The target was a GIY-YIG domain-containing protein from the Patescibacteria group.

Target sequence: MYFVYMIKNDFDKLYVGITEDLKNRLFYHNSKMGAEFTKGKAKFSMVFSEEYDTLMEARKREIQIKKWRRDKKEKLIDLYNKNISTKLSKHVDE

Starting antibody Fv, numbered sequentially along each chain: VH: EVQLQQSGAELVKPGASVKISCKASGYVFTFFTMNWVKQSRGKSLEWIGYINPYSGSTNYNQRFKGKATLTVDKSSSTAYIQLNSLTSEDSAVYYCARVDDPLTFAMAYWGQGTSVTVSS VL: DIVMTQTTSSLSASLGDRVTISCRASQDVFDYLNWYQQKPDGTVKLLLYYTSKLHSGVPSRFSGSGSGTDYSLTISNLEPEDIATYYCQQTFDTPYTFGGGTKLEIK

Co-folded model of the target and the binder:
């Protein structure tokens, strides 16, 4: 089971990745910030995830999402927050 | 600073089991998957599987299901592979390898290898 | 499973030469292609990842290229320490499969 995810911090930095464990991956990303910022002010939060049965499916989706403009990624995050299907292209392709 | 130290060589009889350790240091053990790789004499590297040290979940190459069992001990930052029902075809060097980047899954850090010899 | 093929199993070259080692995947691996060096003593090191990115500490005489199903490793200005076997590996999908290896010998 693989997740394609996005995380965002308070400085509007957005990261796209794949993991098998969303909580552990978020914790990893936040532990890396100790050298650059005070923890809690630049903390990443999970803003999007999609679940896939195979790494190949997750890979193809990750590649697709990484190519998108920021505004298209933000539309996907908005769908996710509203519990609207993120896998239907008609919701994103405006 | 990242180090993977494997246990020593094993000489075992057919039908026995063996357990190889891979002690990790220099990083937070639970953040990265640990892979295991087999190399028979004169042959290529063959991926056995990985274990997620955080959850304990595993992914095995189909060829090693039932042969290999991957486990971890979080308290000692040690990964293990157990090989069961050994035959001469299991004679090989076994490596542990940690990924560097979760996006590429390239195996940036390797143990020194553990030789297993199954003698009749 | 994605099959990785290195058609050249052994290669002999002179010091200072430039050599190219080829790797073919049975399907597109979308640049998730890594190269490893195995020294005669069994030590394995990552050289290149994601087709062309050098791992930390790897000399710039190593370079990688390719896309789709066809990838290559180029070693410029061969040195004695380059005596090794070179493996490609895809990490696009599990199982993470390796090529058969190309053994480089210096004349």
């Amino acid at each position: 089971m693989y997740f394609v995810y996005m995380i965002k911090n308070d400085f509007d930095k957005l990261y796209v990745g794949i993991t098998e464990d969303l909580k552990n991956r978020l914790f990893y990303h936040n532990s890396k910030m100790g050298a650059e910022f005070t923890k809690g002010k630049a903390k990443f939060s999970m803003v999007f995830s999609e679940e896939y049965d195979t790494l190949m499916e997750a890979r193809k989706r990750e590649i697709q999402i990484k190519k998108w403009r920021r505004d298209k990624k933000e539309k996907l995050i908005d769908l996710y927050n509203k519990n609207i299907s993120t896998k239907l292209s008609k919701h994103v392709d405006e | 600073e990242v180090q993977l130290q494997q246990s020593g060589a094993e000489l075992v009889k057919p039908g026995a089991s063996v357990k190889i350790s891979c002690k990790a240091s220099g990083y937070v053990f639970t953040f990265f998957t640990m892979n295991w790789v087999k190399q028979s004499r004169g042959k290529s590297l063959e991926w056995i599987g990985y274990i997620n040290p955080y959850s304990g979940s595993t992914n095995y190459n189909q060829r090693f299901k039932g042969k290999a069992t991957l486990t971890v001990d979080k308290s000692s930052s040690t990964a293990y592979i157990q090989l069961n029902s050994l035959t001469s075809e299991d004679s090989a060097v076994y490596y542990c390898a940690r990924v560097d980047d979760p996006l590429t899954f390239a195996m940036a850090y390797w143990g020194q290898g553990t030789s297993v010899t199954v003698s009749s | 499973d994605i099959v990785m093929t290195q058609t050249t199993s052994s290669l002999s070259a002179s010091l200072g030469d430039r050599v190219t080692i080829s790797c073919r995947a049975s399907q597109d691996v979308f640049d998730y292609l890594n190269w490893y060096q195995q020294k005669p003593d069994g030590t394995v090191k990552l050289l290149l990842y994601y087709t062309s990115k050098l791992h930390s500490g790897v000399p710039s005489r190593f370079s990688g290229s390719g896309s789709g199903t066809d990838y290559s490793l180029t070693i410029s200005n061969l040195e004695p320490e380059d005596i090794a076997t070179y493996y490609c590996q895809q990490t696009f999908d599990t199982p993470y499969t390796f090529g058969g290896g190309t053994k480089l010998e210096i004349k």

All structures, and all verdicts on whether binding rose, fell or held, came from computation rather than measurement.

## Mutant 1: light-chain F92D

Light-chain Phe92, in CDR-L3, lay against the target's helical Met56, Arg59 and Lys60, and its backbone hydrogen-bonded to Arg59. Swapping in F92D left a far weaker predicted binder, with no reliable pose, and the parent was kept. A short carboxylate probably could not cover the nonpolar stretches of these long side chains.

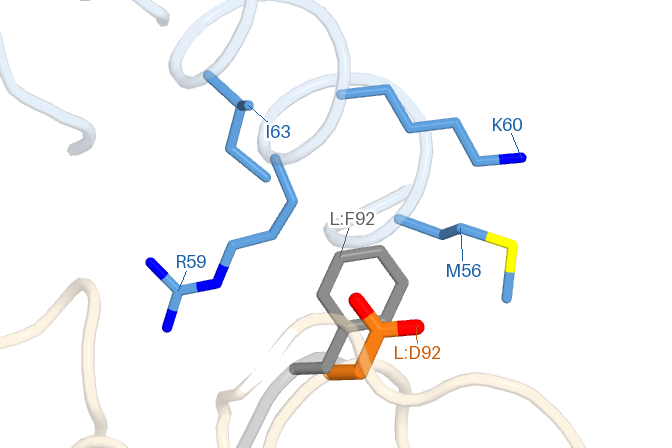
Light-chain F92D is overlaid on the parent's pose, old side chain gray and new orange, with target Met56, Arg59, Lys60 and Ile63 in blue. In every panel, a dashed line is a polar contact in that particular model; the text goes by what most predictions agree on, which may be fewer bonds.

## Mutant 2: light-chain Y32E

Light-chain Tyr32, in CDR-L1, contacted target Arg59 and Ile63 and hydrogen-bonded to Glu62. Given Y32E, the antibody was expected to bind about as well, and the parent remained. The mutant docked differently, its glutamate hydrogen-bonding to target Gln64 and Trp68 and pairing with Lys72, so it said little about the original site.

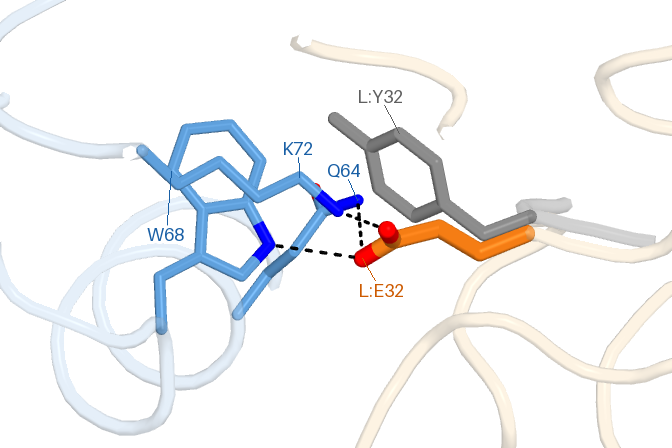
Light-chain Y32E appears with target Gln64, Trp68 and Lys72, the parent overlaid on the new pose.

## Mutant 3: light-chain F92I/T94P

Light-chain Phe92 covered target Met56, Arg59 and Lys60, while Thr94 grazed target Tyr2 and Leu55. The prediction for F92I/T94P was much worse binding, and both changes were dropped. No dependable pose emerged. Branched isoleucine may have fitted poorly, or proline may have distorted the loop.

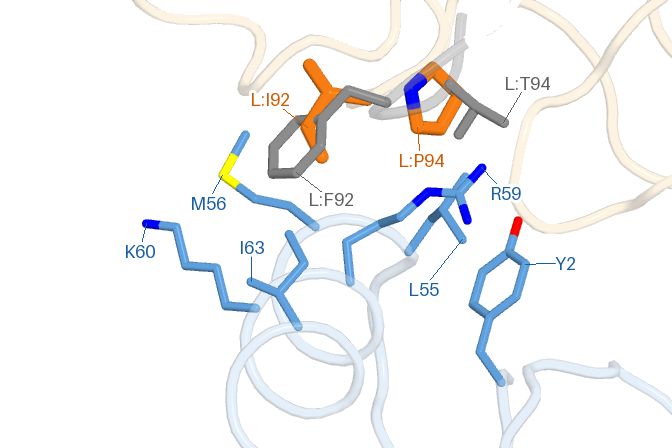
Light-chain F92I/T94P is overlaid on the parent's pose near target Tyr2, Leu55, Met56 and Arg59.

## Mutant 4: light-chain Q27V/D93W

Light-chain Gln27 brushed target Met56, while Asp93 rested on that methionine and hydrogen-bonded to its backbone. Q27V/D93W was computed to bind more weakly than the parent and was set aside. Its pose was uncertain. Losing the aspartate's hydrogen bond was a plausible cause, though neither change was tested alone.

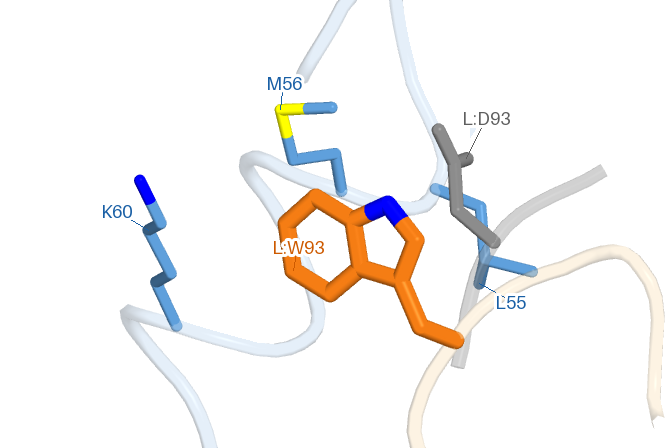
Light-chain D93W is shown with target Leu55, Met56 and Lys60.

## Mutant 5: heavy-chain F105L

Heavy-chain Phe105, in CDR-H3, packed against target Leu55 and Arg59. As a result of F105L, predicted affinity fell, and the parent stood. No convincing complex was found to show why, although leucine offered less surface than the ring.

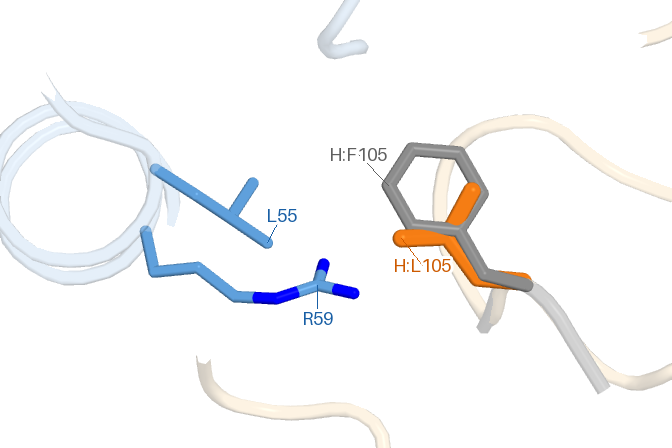
Heavy-chain F105L is shown with target Leu55 and Arg59.

## Mutant 6: heavy-chain Y54I/F105I

Heavy-chain Tyr54, in CDR-H2, leaned on target Asp21 and Asn24, and Phe105 on target Leu55 and Arg59. Under Y54I/F105I, modelled binding was essentially unaffected, and the parent was retained. Ile54 still met Asn24, while Ile105 only skimmed Arg59. Neither ring seemed indispensable, and the contacts did not explain why this pair fared better than F105L.

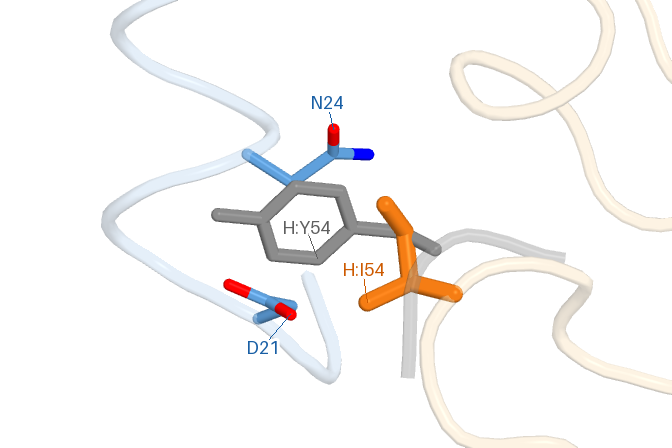
Heavy-chain Y54I is shown with target Asp21 and Asn24.

## Mutant 7: heavy-chain L103D

Heavy-chain Leu103, in CDR-H3, touched target Gly17 and Glu62, and its backbone hydrogen-bonded to Arg59. Swapping in L103D gave a stronger predicted binder, which became the parent. The aspartate kept the Gly17 contact and backbone bond and added salt bridges to target Arg59 and Lys66, while heavy-chain Pro102 reached target Thr19. Pairing with these basic residues apparently outweighed repulsion from nearby Glu62.

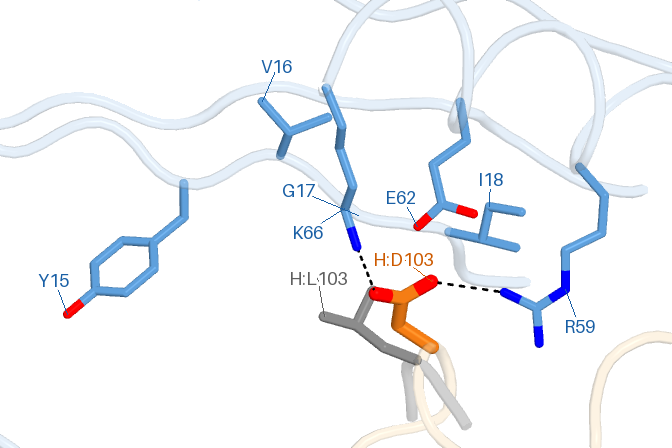
Heavy-chain L103D is shown among target Gly17, Arg59, Glu62 and Lys66.

## Mutant 8: heavy-chain P102Q/light-chain Y96H

Heavy-chain Pro102 sat against target Thr19 and Arg25, and light-chain Tyr96 against target Leu55. Given P102Q/Y96H, the antibody was expected to bind far better, and both changes were carried forward.

The new side chains made only glancing contacts, but their neighbors rearranged. Heavy-chain Asp101 traded its salt bridge with target Arg25 for a backbone hydrogen bond, and also bonded to target Tyr28. Heavy-chain Asp103 lost its Arg59 salt bridge, now pairing with Arg25 and hydrogen-bonding to Tyr5, Tyr15 and the Ile18 backbone in the target's strands. Removing proline may have let CDR-H3 settle, though the two changes were not separated.

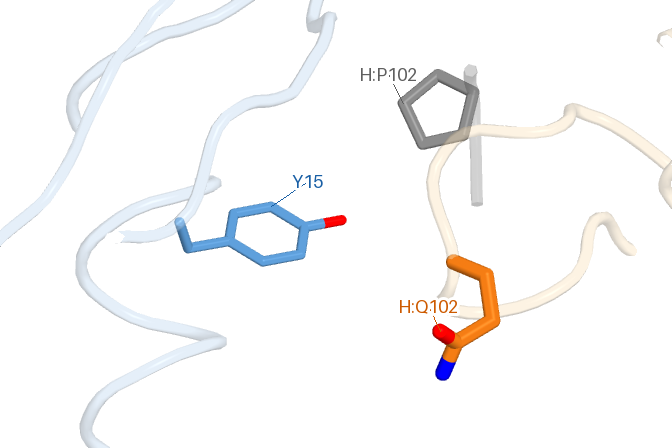
Heavy-chain P102Q appears with target Tyr15, the parent overlaid on the new pose.

## Mutant 9: heavy-chain D103I/light-chain D93Q

Heavy-chain Asp103 held that polar network, and light-chain Asp93 bonded to the backbone of target Met56. The forecast for D103I/D93Q was much poorer binding, so the parent stayed. No trustworthy pose was obtained. Isoleucine could supply neither the side-chain hydrogen bonds nor the salt bridge, a likely cost, though D93Q may have contributed.

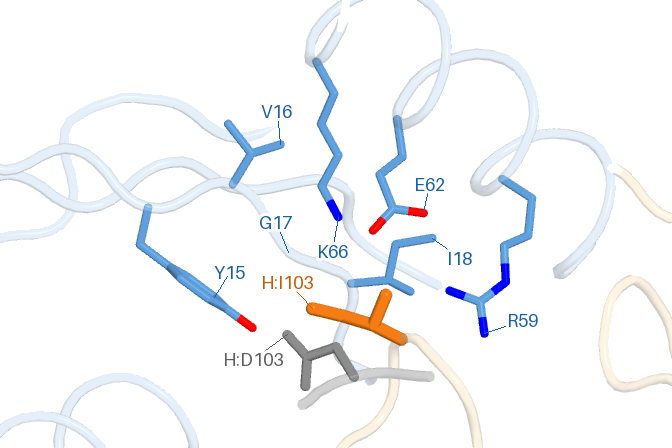
Heavy-chain D103I is overlaid on the parent's pose near target Tyr15, Gly17, Ile18 and Arg59.

## Mutant 10: heavy-chain F31S

Heavy-chain Phe31, in CDR-H1, packed against the target's helical Phe27 and Tyr28. F31S was computed to bind more weakly than the parent and was discarded. Serine merely brushed target Asn24, presumably being too small and polar to cover the two rings.

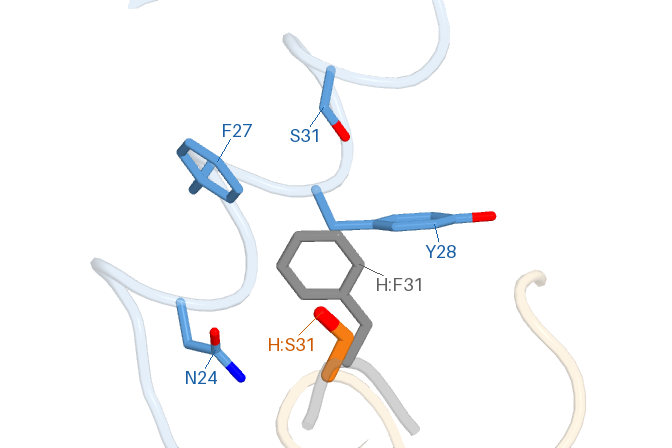
Heavy-chain F31S is shown with target Asn24, Phe27, Tyr28 and Ser31.

## Mutant 11: heavy-chain F31V/N59M

Heavy-chain Phe31 met target Phe27 and Tyr28, and heavy-chain Asn59 hydrogen-bonded to target Tyr2. As a result of F31V/N59M, predicted affinity dropped sharply, and neither change was kept. Valine still reached both rings, but methionine lost the bond to Tyr2. Heavy-chain Tyr54 also left target Asp21, while Thr33 gained a bond to target Glu20. Either valine's smaller surface or the missing Tyr2 bond could have been responsible.

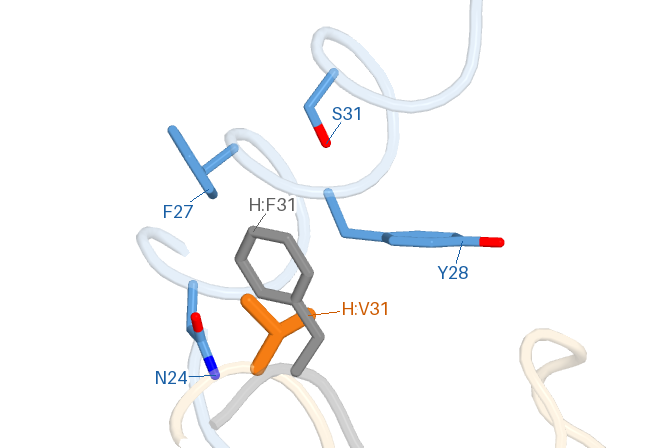
Heavy-chain F31V is shown with target Asn24, Phe27, Tyr28 and Ser31.

## Mutant 12: heavy-chain F31E/F105I

Heavy-chain Phe31 lay on target Phe27 and Tyr28, and Phe105 on target Leu55. Under F31E/F105I, modelled binding was far worse, and the parent remained. Both replacements made only faint contact, and backbone bonds from heavy-chain Thr30 to target Asn24 and from Asp101 to target Arg25 disappeared. Since F105I had been tolerated in another pairing, a charge facing the aromatic patch was the likelier cause.

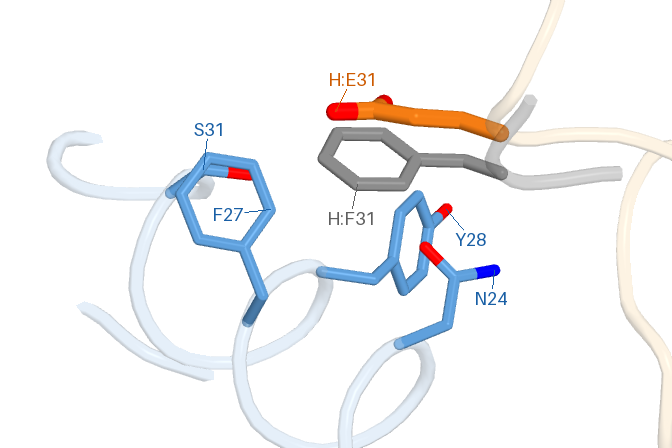
Heavy-chain F31E is shown with target Asn24, Phe27, Tyr28 and Ser31.

## Mutant 13: heavy-chain D101Y

Heavy-chain Asp101 touched and hydrogen-bonded to target Tyr28, and its backbone bonded to target Arg25. Swapping in D101Y left a much weaker predicted binder, which was not pursued. Tyrosine found no stable contact, and heavy-chain Asp103 lost target Tyr5, Gly17 and Ile18 while nearing the like-charged Glu62. Asp101 thus seemed to help position the loop.

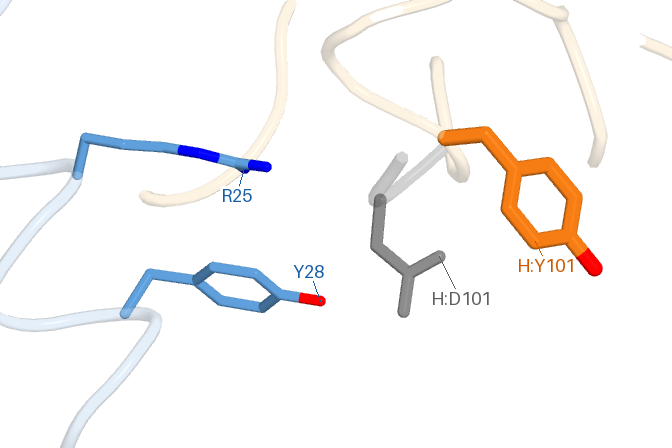
Heavy-chain D101Y is shown with target Arg25 and Tyr28.

## Mutant 14: light-chain Y32I/H96F

Light-chain Tyr32 contacted target Arg59 and Ile63 and bonded to Glu62, while His96 hardly reached target Leu55. Given Y32I/H96F, the antibody was expected to bind better, and it became the parent. Ile32 kept only the Arg59 contact, but Phe96 packed against Leu55. Light-chain Phe30 also gained target Lys60, and heavy-chain Asp103 settled against target Ile18. Better nonpolar packing may have outweighed the lost hydrogen bond, though neither change could be credited alone.

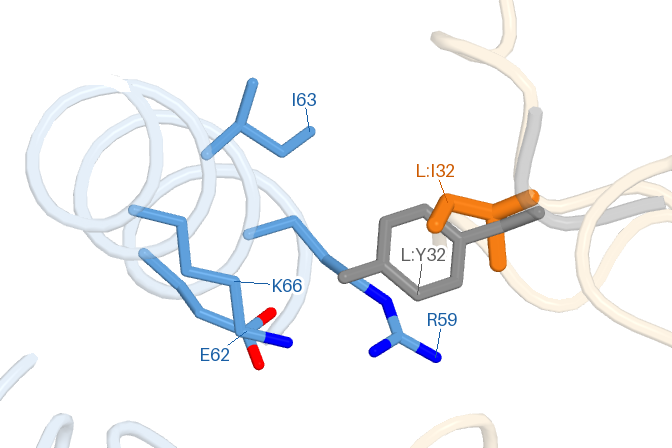
Light-chain Y32I is shown with target Arg59, Glu62, Ile63 and Lys66.

## Mutant 15: light-chain F92M

Light-chain Phe92 still covered target Met56, Arg59 and Lys60. The prediction for F92M was little change, so phenylalanine stayed. Methionine kept all these contacts and, along with light-chain Ile32, reached target Ile63. Set beside the aspartate and isoleucine mutants, this suggested that the site needed nonpolar reach more than an aromatic ring.

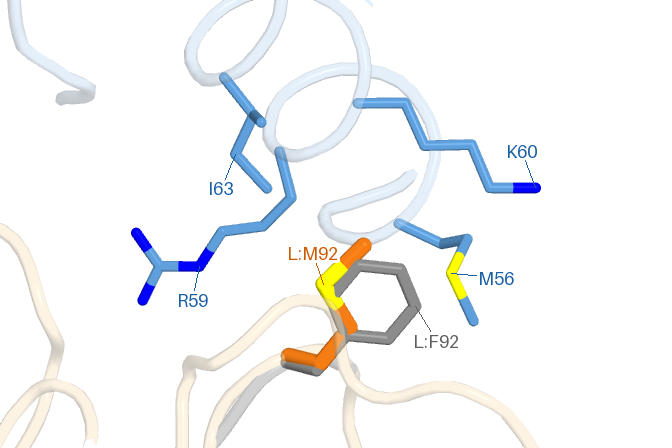
Light-chain F92M is shown with target Met56, Arg59, Lys60 and Ile63.

## Mutant 16: heavy-chain Y54H/D103K

Heavy-chain Tyr54 rested on target Asp21 and Asn24, while Asp103 bonded to target Tyr5, Tyr15 and Ile18 and paired with Arg25. Y54H/D103K was computed to bind far more weakly than the parent and was dropped. His54 kept the Asn24 contact and hydrogen-bonded to Asp21. Lys103 exchanged the aspartate's side-chain network for a bond to the target's Val16 backbone and approached the like-charged Lys66, while heavy-chain Asp101 lost contacts with target Arg25 and Tyr28. Charge reversal was the probable, though unisolated, cause.

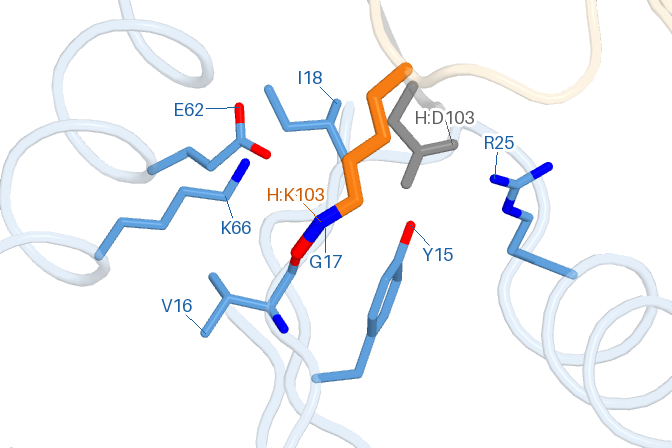
Heavy-chain Y54H's partner change, D103K, is shown among target Tyr15, Val16, Arg25 and Lys66.

## The resulting design

Mutant 14 was the best overall, carrying heavy-chain P102Q/L103D and light-chain Y32I/Y96F. It had a confidently modelled interface and was predicted to bind far better than the starting antibody.

Final sequence: VH: EVQLQQSGAELVKPGASVKISCKASGYVFTFFTMNWVKQSRGKSLEWIGYINPYSGSTNYNQRFKGKATLTVDKSSSTAYIQLNSLTSEDSAVYYCARVDDQDTFAMAYWGQGTSVTVSS VL: DIVMTQTTSSLSASLGDRVTISCRASQDVFDILNWYQQKPDGTVKLLLYYTSKLHSGVPSRFSGSGSGTDYSLTISNLEPEDIATYYCQQTFDTPFTFGGGTKLEIK

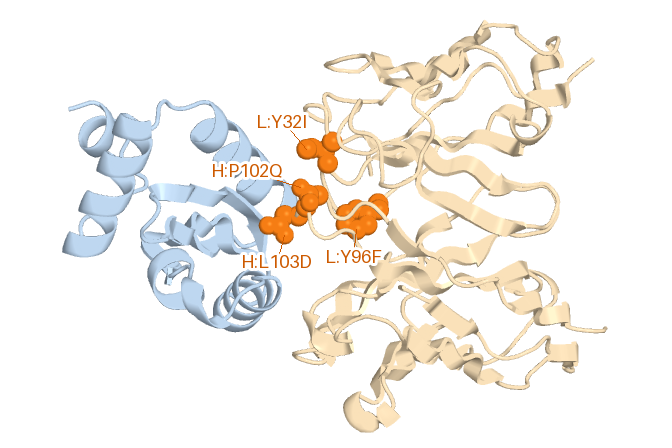
The final complex shows the target in pale blue and the antibody in pale orange, with changed side chains as orange spheres.

The predictions favored a polar center flanked by nonpolar contacts. At the center, heavy-chain Asp103 engaged target Tyr5, Tyr15, Ile18 and Arg25, supported by Asp101 at target Arg25 and Tyr28. Glutamine at heavy-chain 102 accompanied this arrangement.

On one flank, target Phe27 and Tyr28 favored a large aromatic at heavy-chain 31, with heavy-chain Tyr50 and Asn59 bonding to target Tyr2. On the other, the target helix from Leu55 to Ile63 favored phenylalanine or methionine at light-chain 92 and suited the pair Ile32 and Phe96, with light-chain Asp93 bonding to the Met56 backbone.

The predictions argued against nonpolar or positive side chains at heavy-chain 103, a bulky ring at 101, small or charged residues at 31, leucine at 105, and aspartate at light-chain 92.